The target was a virion structural protein from a bacterium.

Target sequence: MVVRTEILSRPKGGLYNQFDEVEDVATTSAFVTALDIDLRAVRESVVIIHNVTAGDLDYQILANARDFSNIVAPTGTNDDDKGWVSLQSASIASGAIPAIETLSNPYTRMVIQIKHTTATTDVSIWHRGES

Starting antibody Fv, with its heavy (H:) and light (L:) chains each numbered sequentially: VH: QVQLVQSGAEVKKPGSSVKVSCKASGYTINNYALHWVRQAPGQGLEWIGYILPYYGKTEYNQKFKDKATITADESTNTAYMELSSLRSEDTAVYYCARLNTYENYWGQGTLVTVSS VL: DIQMTQSPSTLSASVGDRVTITCSASSSDSYLHWYQQKPGKAPKLLIYTDDELASGVPARFSGSGSGTEFTLTISSLQPDDFATYYCHQGYGDYYTFGQGTKVEVK

This is the structural model for those sequences.
Amino acid sequence: MVVRTEILSRPKGGLYNQFDEVEDVATTSAFVTALDIDLRAVRESVVIIHNVTAGDLDYQILANARDFSNIVAPTGTNDDDKGWVSLQSASIASGAIPAIETLSNPYTRMVIQIKHTTATTDVSIWHRGES
Amino acid sequence: QVQLVQSGAEVKKPGSSVKVSCKASGYTINNYALHWVRQAPGQGLEWIGYILPYYGKTEYNQKFKDKATITADESTNTAYMELSSLRSEDTAVYYCARLNTYENYWGQGTLVTVSS
Amino acid sequence: DIQMTQSPSTLSASVGDRVTITCSASSSDSYLHWYQQKPGKAPKLLIYTDDELASGVPARFSGSGSGTEFTLTISSLQPDDFATYYCHQGYGDYYTFGQGTKVEVK
């Protein structure tokens, strides 16, 4: 899985644009992290999740507010003890229009996790953050 | 109520083509994958392919890639499958189907008979 | 690569029998589904995601298995259960059915 993050330092009055994207990530039957997002410079986010295959998809968005250096990645077990909270959990039927999530971010880190529920899927996820 | 209603039976000569329709009601076809499946007389089910109408994407079983063309018309809420260069072994019942985790819906089937 | 082998091809049974049908697939991380088909009718979803009963399916049906080996069981066969059963799996952009198991009266 390839995650690409661009964090731009801004002069006073400038606007950060941060992009985090994955393309055609294969799902499994268990939640795995498809996108792991550094939110330290991001106040507002849009996340677009789309399933371009014929399988059904579940996704969840987890966020963490601990000091970034103290955050441990979610494992599926005792993640609330690690500071992870669920912001959104939903399903996308095969071939459905993309899911769109808009978020205000008091958080330091966010992960987007995916799994399939019928057949294996390929999922693309796009995040744009701004300051 | 979701329903998939297919066009009626067809009798065709070898070398001709046929276009089977699958009209959806109770949902918008643009929002879901739609599969085509065939069953030759006395035989099992064979997956032909699917369409994702919103994305304009089709995928085919390699066996049918030169035989079948799947399309959809959002304005009439109808999907189509065209079979070309018909041969006697293409005689089968053809189904359209929406296959989801908790719900699936099948058309009633369309018998295509190819007689020499 | 998903390849499905279903066994047996035909099964003769009497009302009240316990019936077991198996399905083997190549290694994949995809759910397996079971369909029932009666003559002249479209297939009907019976079991989804390996072992969950579809709505309205009697409790005598059960699914089990994991990985590459899956089983459909009818605990006490009823007259309505004489039909053909198919396993079904999808992987990426490819979907496949087992060759079918016909359950017929002994």

Nothing here was measured experimentally; all structures and binding effects were computational predictions.

The first mutant was H:K57R + L:Y91F, and the model said it left the interface about as strong as before. H:Arg57 kept the hydrogen bond that lysine had made to the backbone of Val52 (residues without a prefix belong to the target). L:Phe91 only grazed Thr120, against which the tyrosine had rested. These conservative replacements offered nothing new, so the starting design remained the parent, the best design so far and the base for the next mutant.

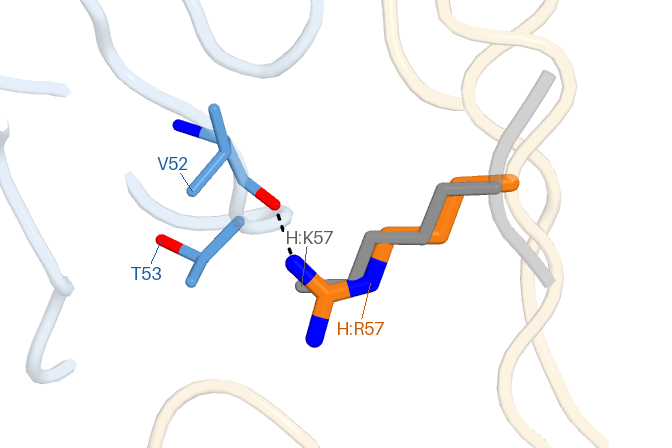
H:K57R near Val52 and Thr53, with the old side chain in gray, the new one in orange and target residues in blue. These views use one predicted model apiece and draw its polar contacts as dashes; the description keeps to bonds found in a majority of the models.

In this model, H:L52Q + H:N100Q + L:Y95W appeared to leave the binder far worse at binding. In the parent, H:Leu52 lay against Val52 through Ala54 and Gly95, H:Asn100 hydrogen-bonded to Asp56 and Ser94, and L:Tyr95 bonded to the backbone of Ala54 and Gly55. The mutant could not be placed reliably on the target. Longer or bulkier side chains may have crowded this loop, but no single replacement could be blamed.

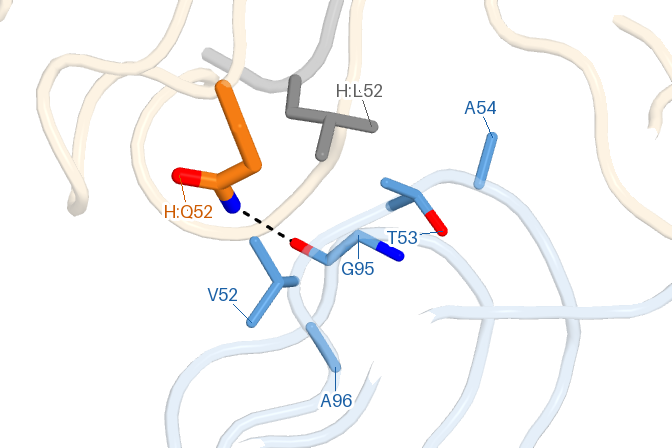
H:L52Q beside target residues Val52 to Ala54, Gly95 and Ala96.

The binder bearing H:T28S + H:L52T was predicted to engage the target far more tightly than the parent did. Threonine, smaller than leucine and carrying a hydroxyl, stayed against Thr53 and Gly95 and added a hydrogen bond to the Val52 backbone, while H:Lys57 lost its own bond there. H:Tyr50 gained contact with Thr53, and H:Tyr55 with His50 and Asn51, although H:Asn31 lost a backbone bond to Ala96. Since H:28 made no lasting contact in either form, H:Thr52 was the likelier contributor, though it was not tested alone. This mutant became the parent.

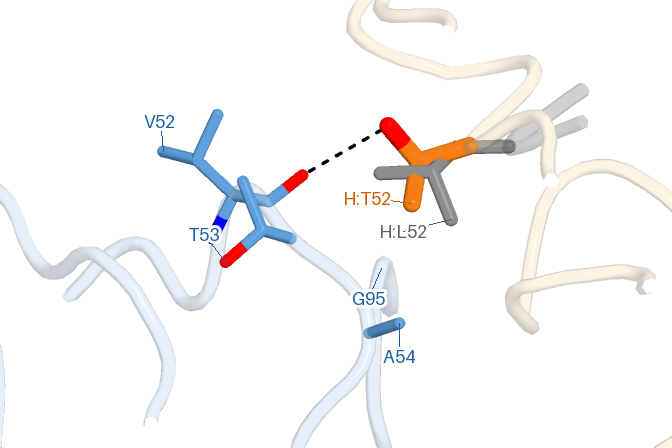
H:L52T with target residues Val52, Thr53, Ala54 and Gly95.

Carrying H:Y32H + L:D93Q, the binder was expected to attach more firmly. L:Asp93 had sat near Asp122, one negative charge beside another, whereas the neutral glutamine hydrogen-bonded to both Asp122 and Thr53. H:His32 touched Ala93 more lightly than tyrosine had, the neighboring H:Ala33 gained a further bond to Ser94, and H:Asn100 lost its bond to that serine. Relief of repulsion was a plausible explanation, but the paired replacements could not be separated. Both were carried forward.

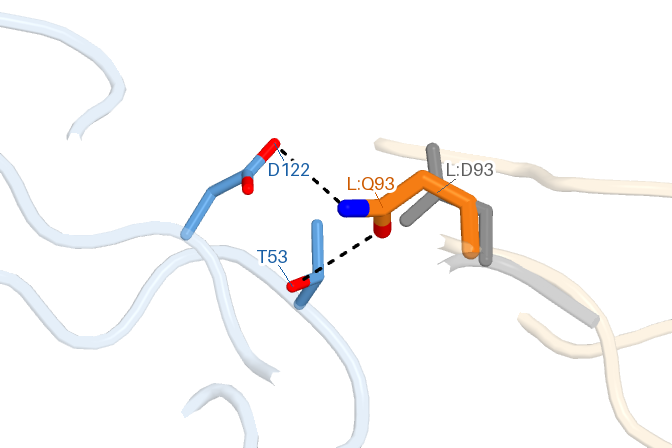
L:D93Q with target residues Thr53 and Asp122.

For H:N31H + H:Y50K, the model predicted a greatly weakened interface. H:Asn31 had only skimmed the stretch from Ala93 to Ile97, while the H:Tyr50 ring had covered Thr53 and Ala54. No dependable binding arrangement emerged, so the new contacts were unknown. A flexible, charged lysine may have been a poor substitute for a flat ring on these small, uncharged residues. The parent was kept.

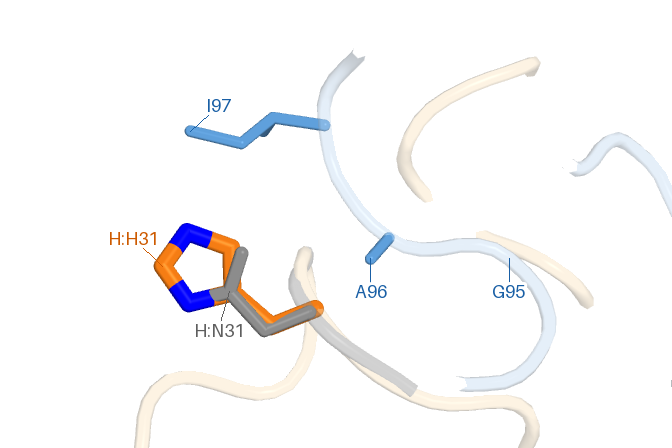
H:N31H overlaid on the parent's pose, near Gly95, Ala96 and Ile97.

H:Y54D + L:S30N appeared, in the model, to make a much poorer binder. H:Tyr54 had rested on Ile97 and Pro98, but aspartate found no stable contact, as might be expected of a short, charged group facing a hydrophobic patch. L:Asn30 exchanged serine's contact with Ala119 for a hydrogen bond to His116. The binder also shifted on the target, losing contacts with Ser94, Asp56 and Ser29, and the new bond evidently did not compensate.

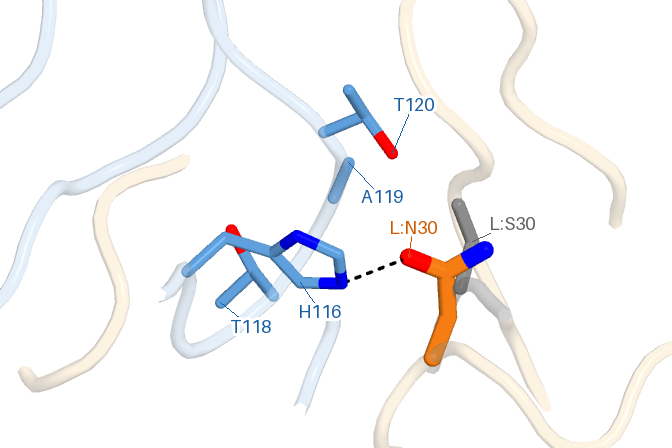
L:S30N among target residues His116, Thr118, Ala119 and Thr120.

With H:H32N + H:Y50R + L:S30G, predicted engagement was looser than the parent's. H:Arg50 bonded to the Thr53 backbone and still met Ala54, but H:Ala33 lost its contact with Ala54 and a bond to Ser94. L:Gly30, lacking a side chain, gave up Ala119, and H:Asn32 remained as peripheral as histidine. The light chain gained hydrogen bonds to Ser29, Thr118 and Thr120, a reminder that extra hydrogen bonds need not mean a better interface.

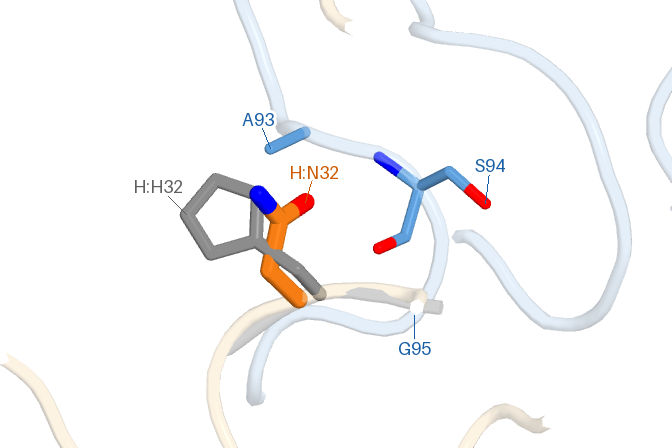
H:H32N next to target residues Ala93, Ser94 and Gly95.

Given L:S30R + L:Y31R, the binder was computed to attach less firmly. L:Tyr31 had spread across Ser29, His116, Thr117 and Thr118, whereas arginine retained only the contact and backbone bond with Thr118. L:Arg30 merely brushed Ala119, where serine had fitted closely. Neither arginine found an acidic partner, so broad contact had apparently been traded for charge that went unused. The parent stood.

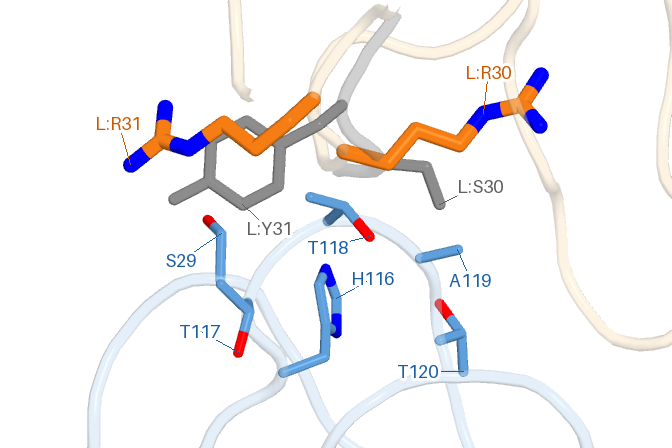
L:Y31R and L:S30R facing Ser29 and the target stretch from His116 to Thr120.

The model said that H:T52V + H:Y55W weakened the interface severely. Valine has nearly the shape of threonine and kept the contacts with Thr53 and Gly95, but it has no hydroxyl, and the bond to the Val52 backbone disappeared. H:Trp55 reached Pro98 and bonded to the Asn51 backbone, yet lost tyrosine's bond to Ala96 and its contact with Gly95. The result suggested that one or both hydroxyls mattered, although the larger ring could also have been responsible.

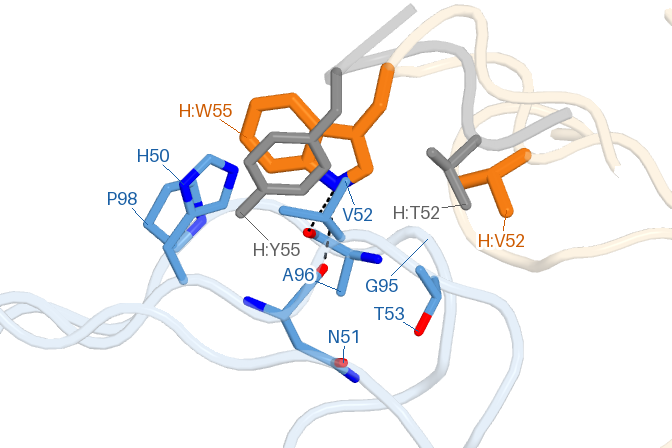
H:Y55W and H:T52V with target residues His50 to Thr53, Gly95, Ala96 and Pro98.

In the model, H:Y50W + L:T49S + L:Q93D left the binder better at binding. H:Trp50 covered Thr53 and Ala54 as tyrosine had, and L:Ser49, like threonine, hardly reached Thr117. Restoring L:Asp93 removed the glutamine's hydrogen bonds and brought back the like charge near Asp122. The contacts did not explain the gain, though the broader tryptophan ring may have fitted better. Glutamine at L:93 was clearly not essential, and all three replacements passed into the new parent.

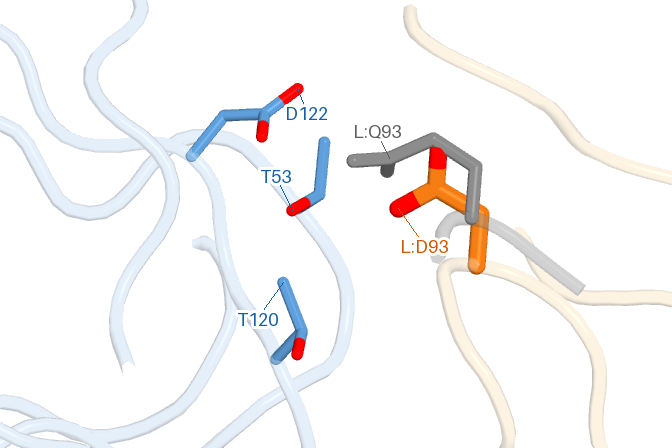
L:Q93D near target residues Thr53, Thr120 and Asp122.

The mutant bearing H:Y54W + H:N100Y was predicted to engage the target far less tightly than this parent. It replaced both the tyrosine lying on Ile97 and Pro98 and the asparagine bonded to Asp56, and the model could not settle on a complex. A tyrosine ring might not fit where the compact amide had met Asp56, but the larger tryptophan could have contributed too.

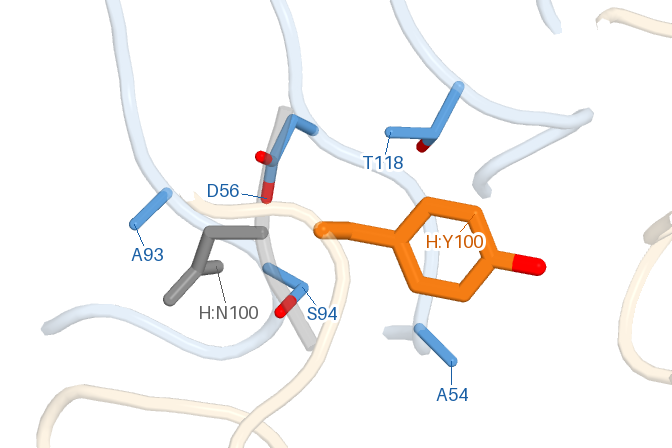
H:N100Y superimposed on the parent's pose, with Ala54, Asp56, Ala93, Ser94 and Thr118.

Carrying H:N30F + H:H35R, the binder was expected to hold on much less firmly. H:Asn30 had shared a backbone hydrogen bond with Ile97, while phenylalanine only brushed Gly95. H:Arg35 reached further than histidine, contacting Ala54 and bonding to its backbone, but H:Ala33 lost Ala54 and a bond to Ser94. The long arginine may have displaced an existing contact instead of filling empty space. The parent was retained.

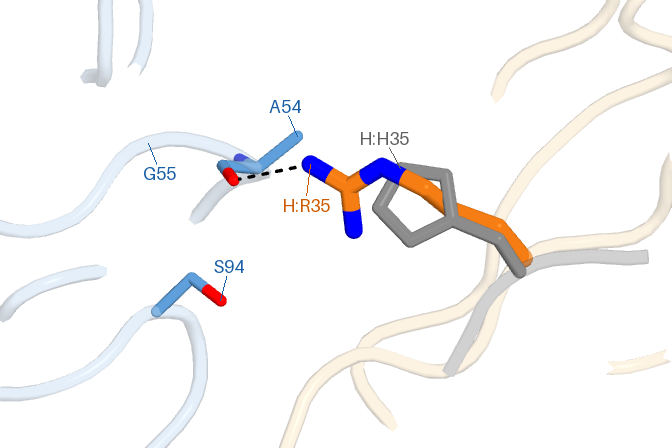
H:H35R with target residues Ala54, Gly55 and Ser94.

According to the model, H:W50Y + L:Y95W weakened the interface. H:Tyr50 contacted the same residues as tryptophan had. L:Trp95 still lay against Ala54 and Ala119 but lacked tyrosine's hydrogen bond to the Ala54 backbone, and L:Ser30 lost Ala119. Either the missing hydroxyl or the smaller ring at H:50 could have accounted for the decline, which a new bond from L:Ser49 to Thr117 did not offset.

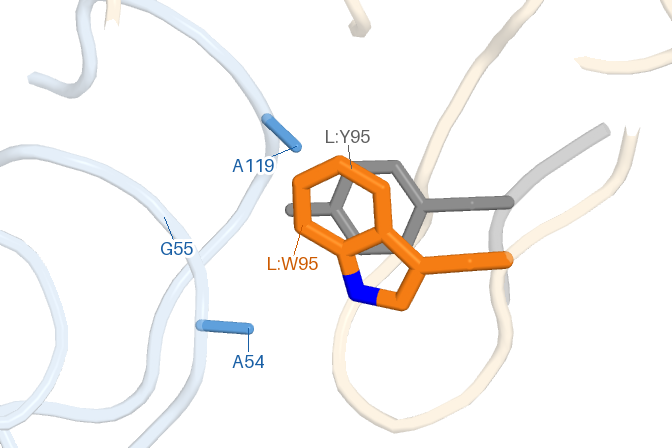
L:Y95W beside target residues Ala54, Gly55 and Ala119.

H:A33D + H:N100Y appeared to leave the modelled binder far worse at binding. H:Ala33 had nestled against Ala54 and Ser94, with its backbone bonded to the serine, and H:Asn100 had held Asp56. The mutant's position on the target was too uncertain to reveal new contacts. Aspartate probably brought unwelcome charge into a tight space, although tyrosine at H:100 had already accompanied such a result without it.

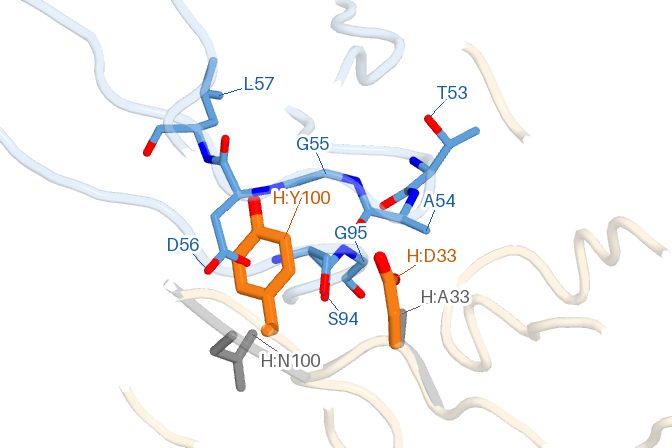
H:N100Y and H:A33D laid onto the parent's pose, with Thr53 to Leu57, Ser94 and Gly95.

The binder with L:Y31H + L:G92R + L:Y95D engaged the target far less tightly in the prediction. L:His31 preserved most of tyrosine's contacts, except that with Ser29. L:Arg92 leaned on Thr120 and formed a salt bridge with Asp122, where glycine had made little contact. L:Asp95, however, lost tyrosine's whole hold on Ala54 and Ala119. That loss seemed the likeliest cause, and the salt bridge did not rescue the mutant.

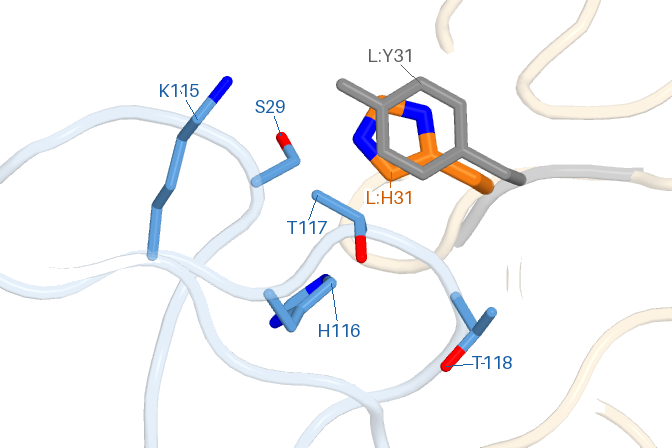
L:Y31H with target residues Ser29 and Lys115 to Thr118.

With H:N100S + L:G92Q, predicted attachment was less firm. The shorter serine scarcely reached Asp56 and lost asparagine's hydrogen bond to it. L:Gln92 bonded to Thr120, but through its backbone, as glycine had in the starting design. New bonds from H:His32 to Ser94 and L:Asp93 to Thr53 came with losses at H:Ala33 and H:Thr101. Together with the glutamine and tyrosine mutants, this hinted that asparagine was the right length for H:100.

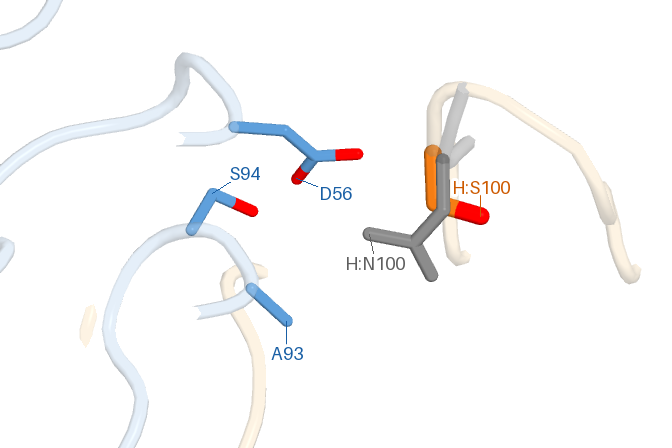
H:N100S near target residues Asp56, Ala93 and Ser94.

The model said that H:W50Y + L:G90N greatly weakened the interface. H:Tyr50 again kept Thr53 and Ala54, and L:Asn90 pressed against Ala119, which glycine had only grazed. Nearby, L:Ser30 lost Ala119 and L:Tyr31 lost its backbone bond to Thr118, although L:His33 gained a bond there. Adding a side chain at L:90 may have disturbed the fit around this loop, but its effect could not be separated from the reversion at H:50.

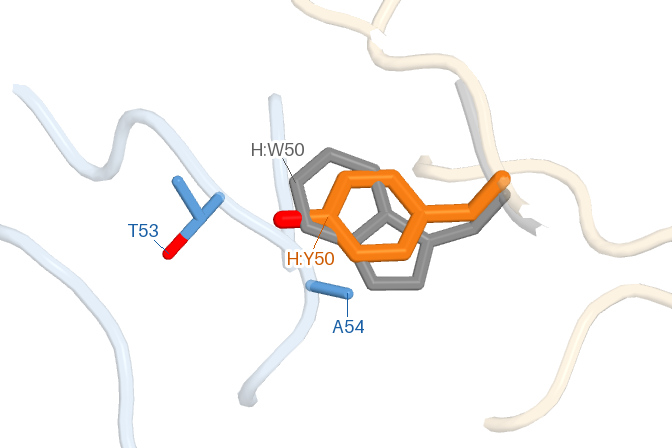
H:W50Y with target residues Thr53 and Ala54.

The best design overall was therefore the last parent, carrying H:T28S + H:Y32H + H:Y50W + H:L52T + L:T49S, with L:93 back at its original aspartate. Its interface was modelled with confidence, and it was predicted to bind far better than the starting design.

Final sequence: VH: QVQLVQSGAEVKKPGSSVKVSCKASGYSINNHALHWVRQAPGQGLEWIGWITPYYGKTEYNQKFKDKATITADESTNTAYMELSSLRSEDTAVYYCARLNTYENYWGQGTLVTVSS VL: DIQMTQSPSTLSASVGDRVTITCSASSSDSYLHWYQQKPGKAPKLLIYSDDELASGVPARFSGSGSGTEFTLTISSLQPDDFATYYCHQGYGDYYTFGQGTKVEVK

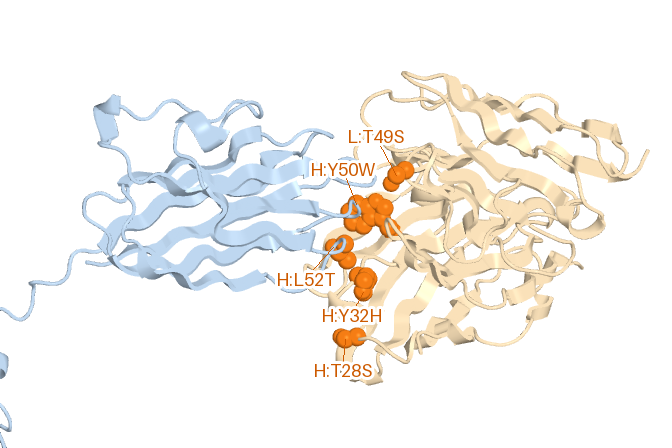
The final complex, with the target in pale blue, the binder in pale orange and side chains that differ from the start as orange spheres.

Against this target, the predictions favored aromatic rings and compact polar side chains laid over loops rich in small residues. Around Val52 to Asp56, they favored tryptophan at H:50, threonine at H:52 bonding to the backbone, tyrosine at L:95, and H:Asn100 and H:Thr101 bonding to Asp56. Along Ala93 to Pro98, the interface rested on a small H:Ala33, the backbone of H:Asn30, and tyrosines at H:54 and H:55. The loop from His116 to Ala119 was held by the L:Tyr31 ring and a small L:Ser30, with glycine preferred nearby at L:90.

The predictions disfavored mutants that exchanged contacting rings for charged side chains, removed hydroxyls that met the target backbone, or added bulk at H:33, H:35, H:100 or L:90. Asp122 proved an unreliable guide, since a nearby like charge was tolerated and a salt bridge did not compensate for losses elsewhere. Because every mutant combined replacements, these preferences for individual positions remained inferences.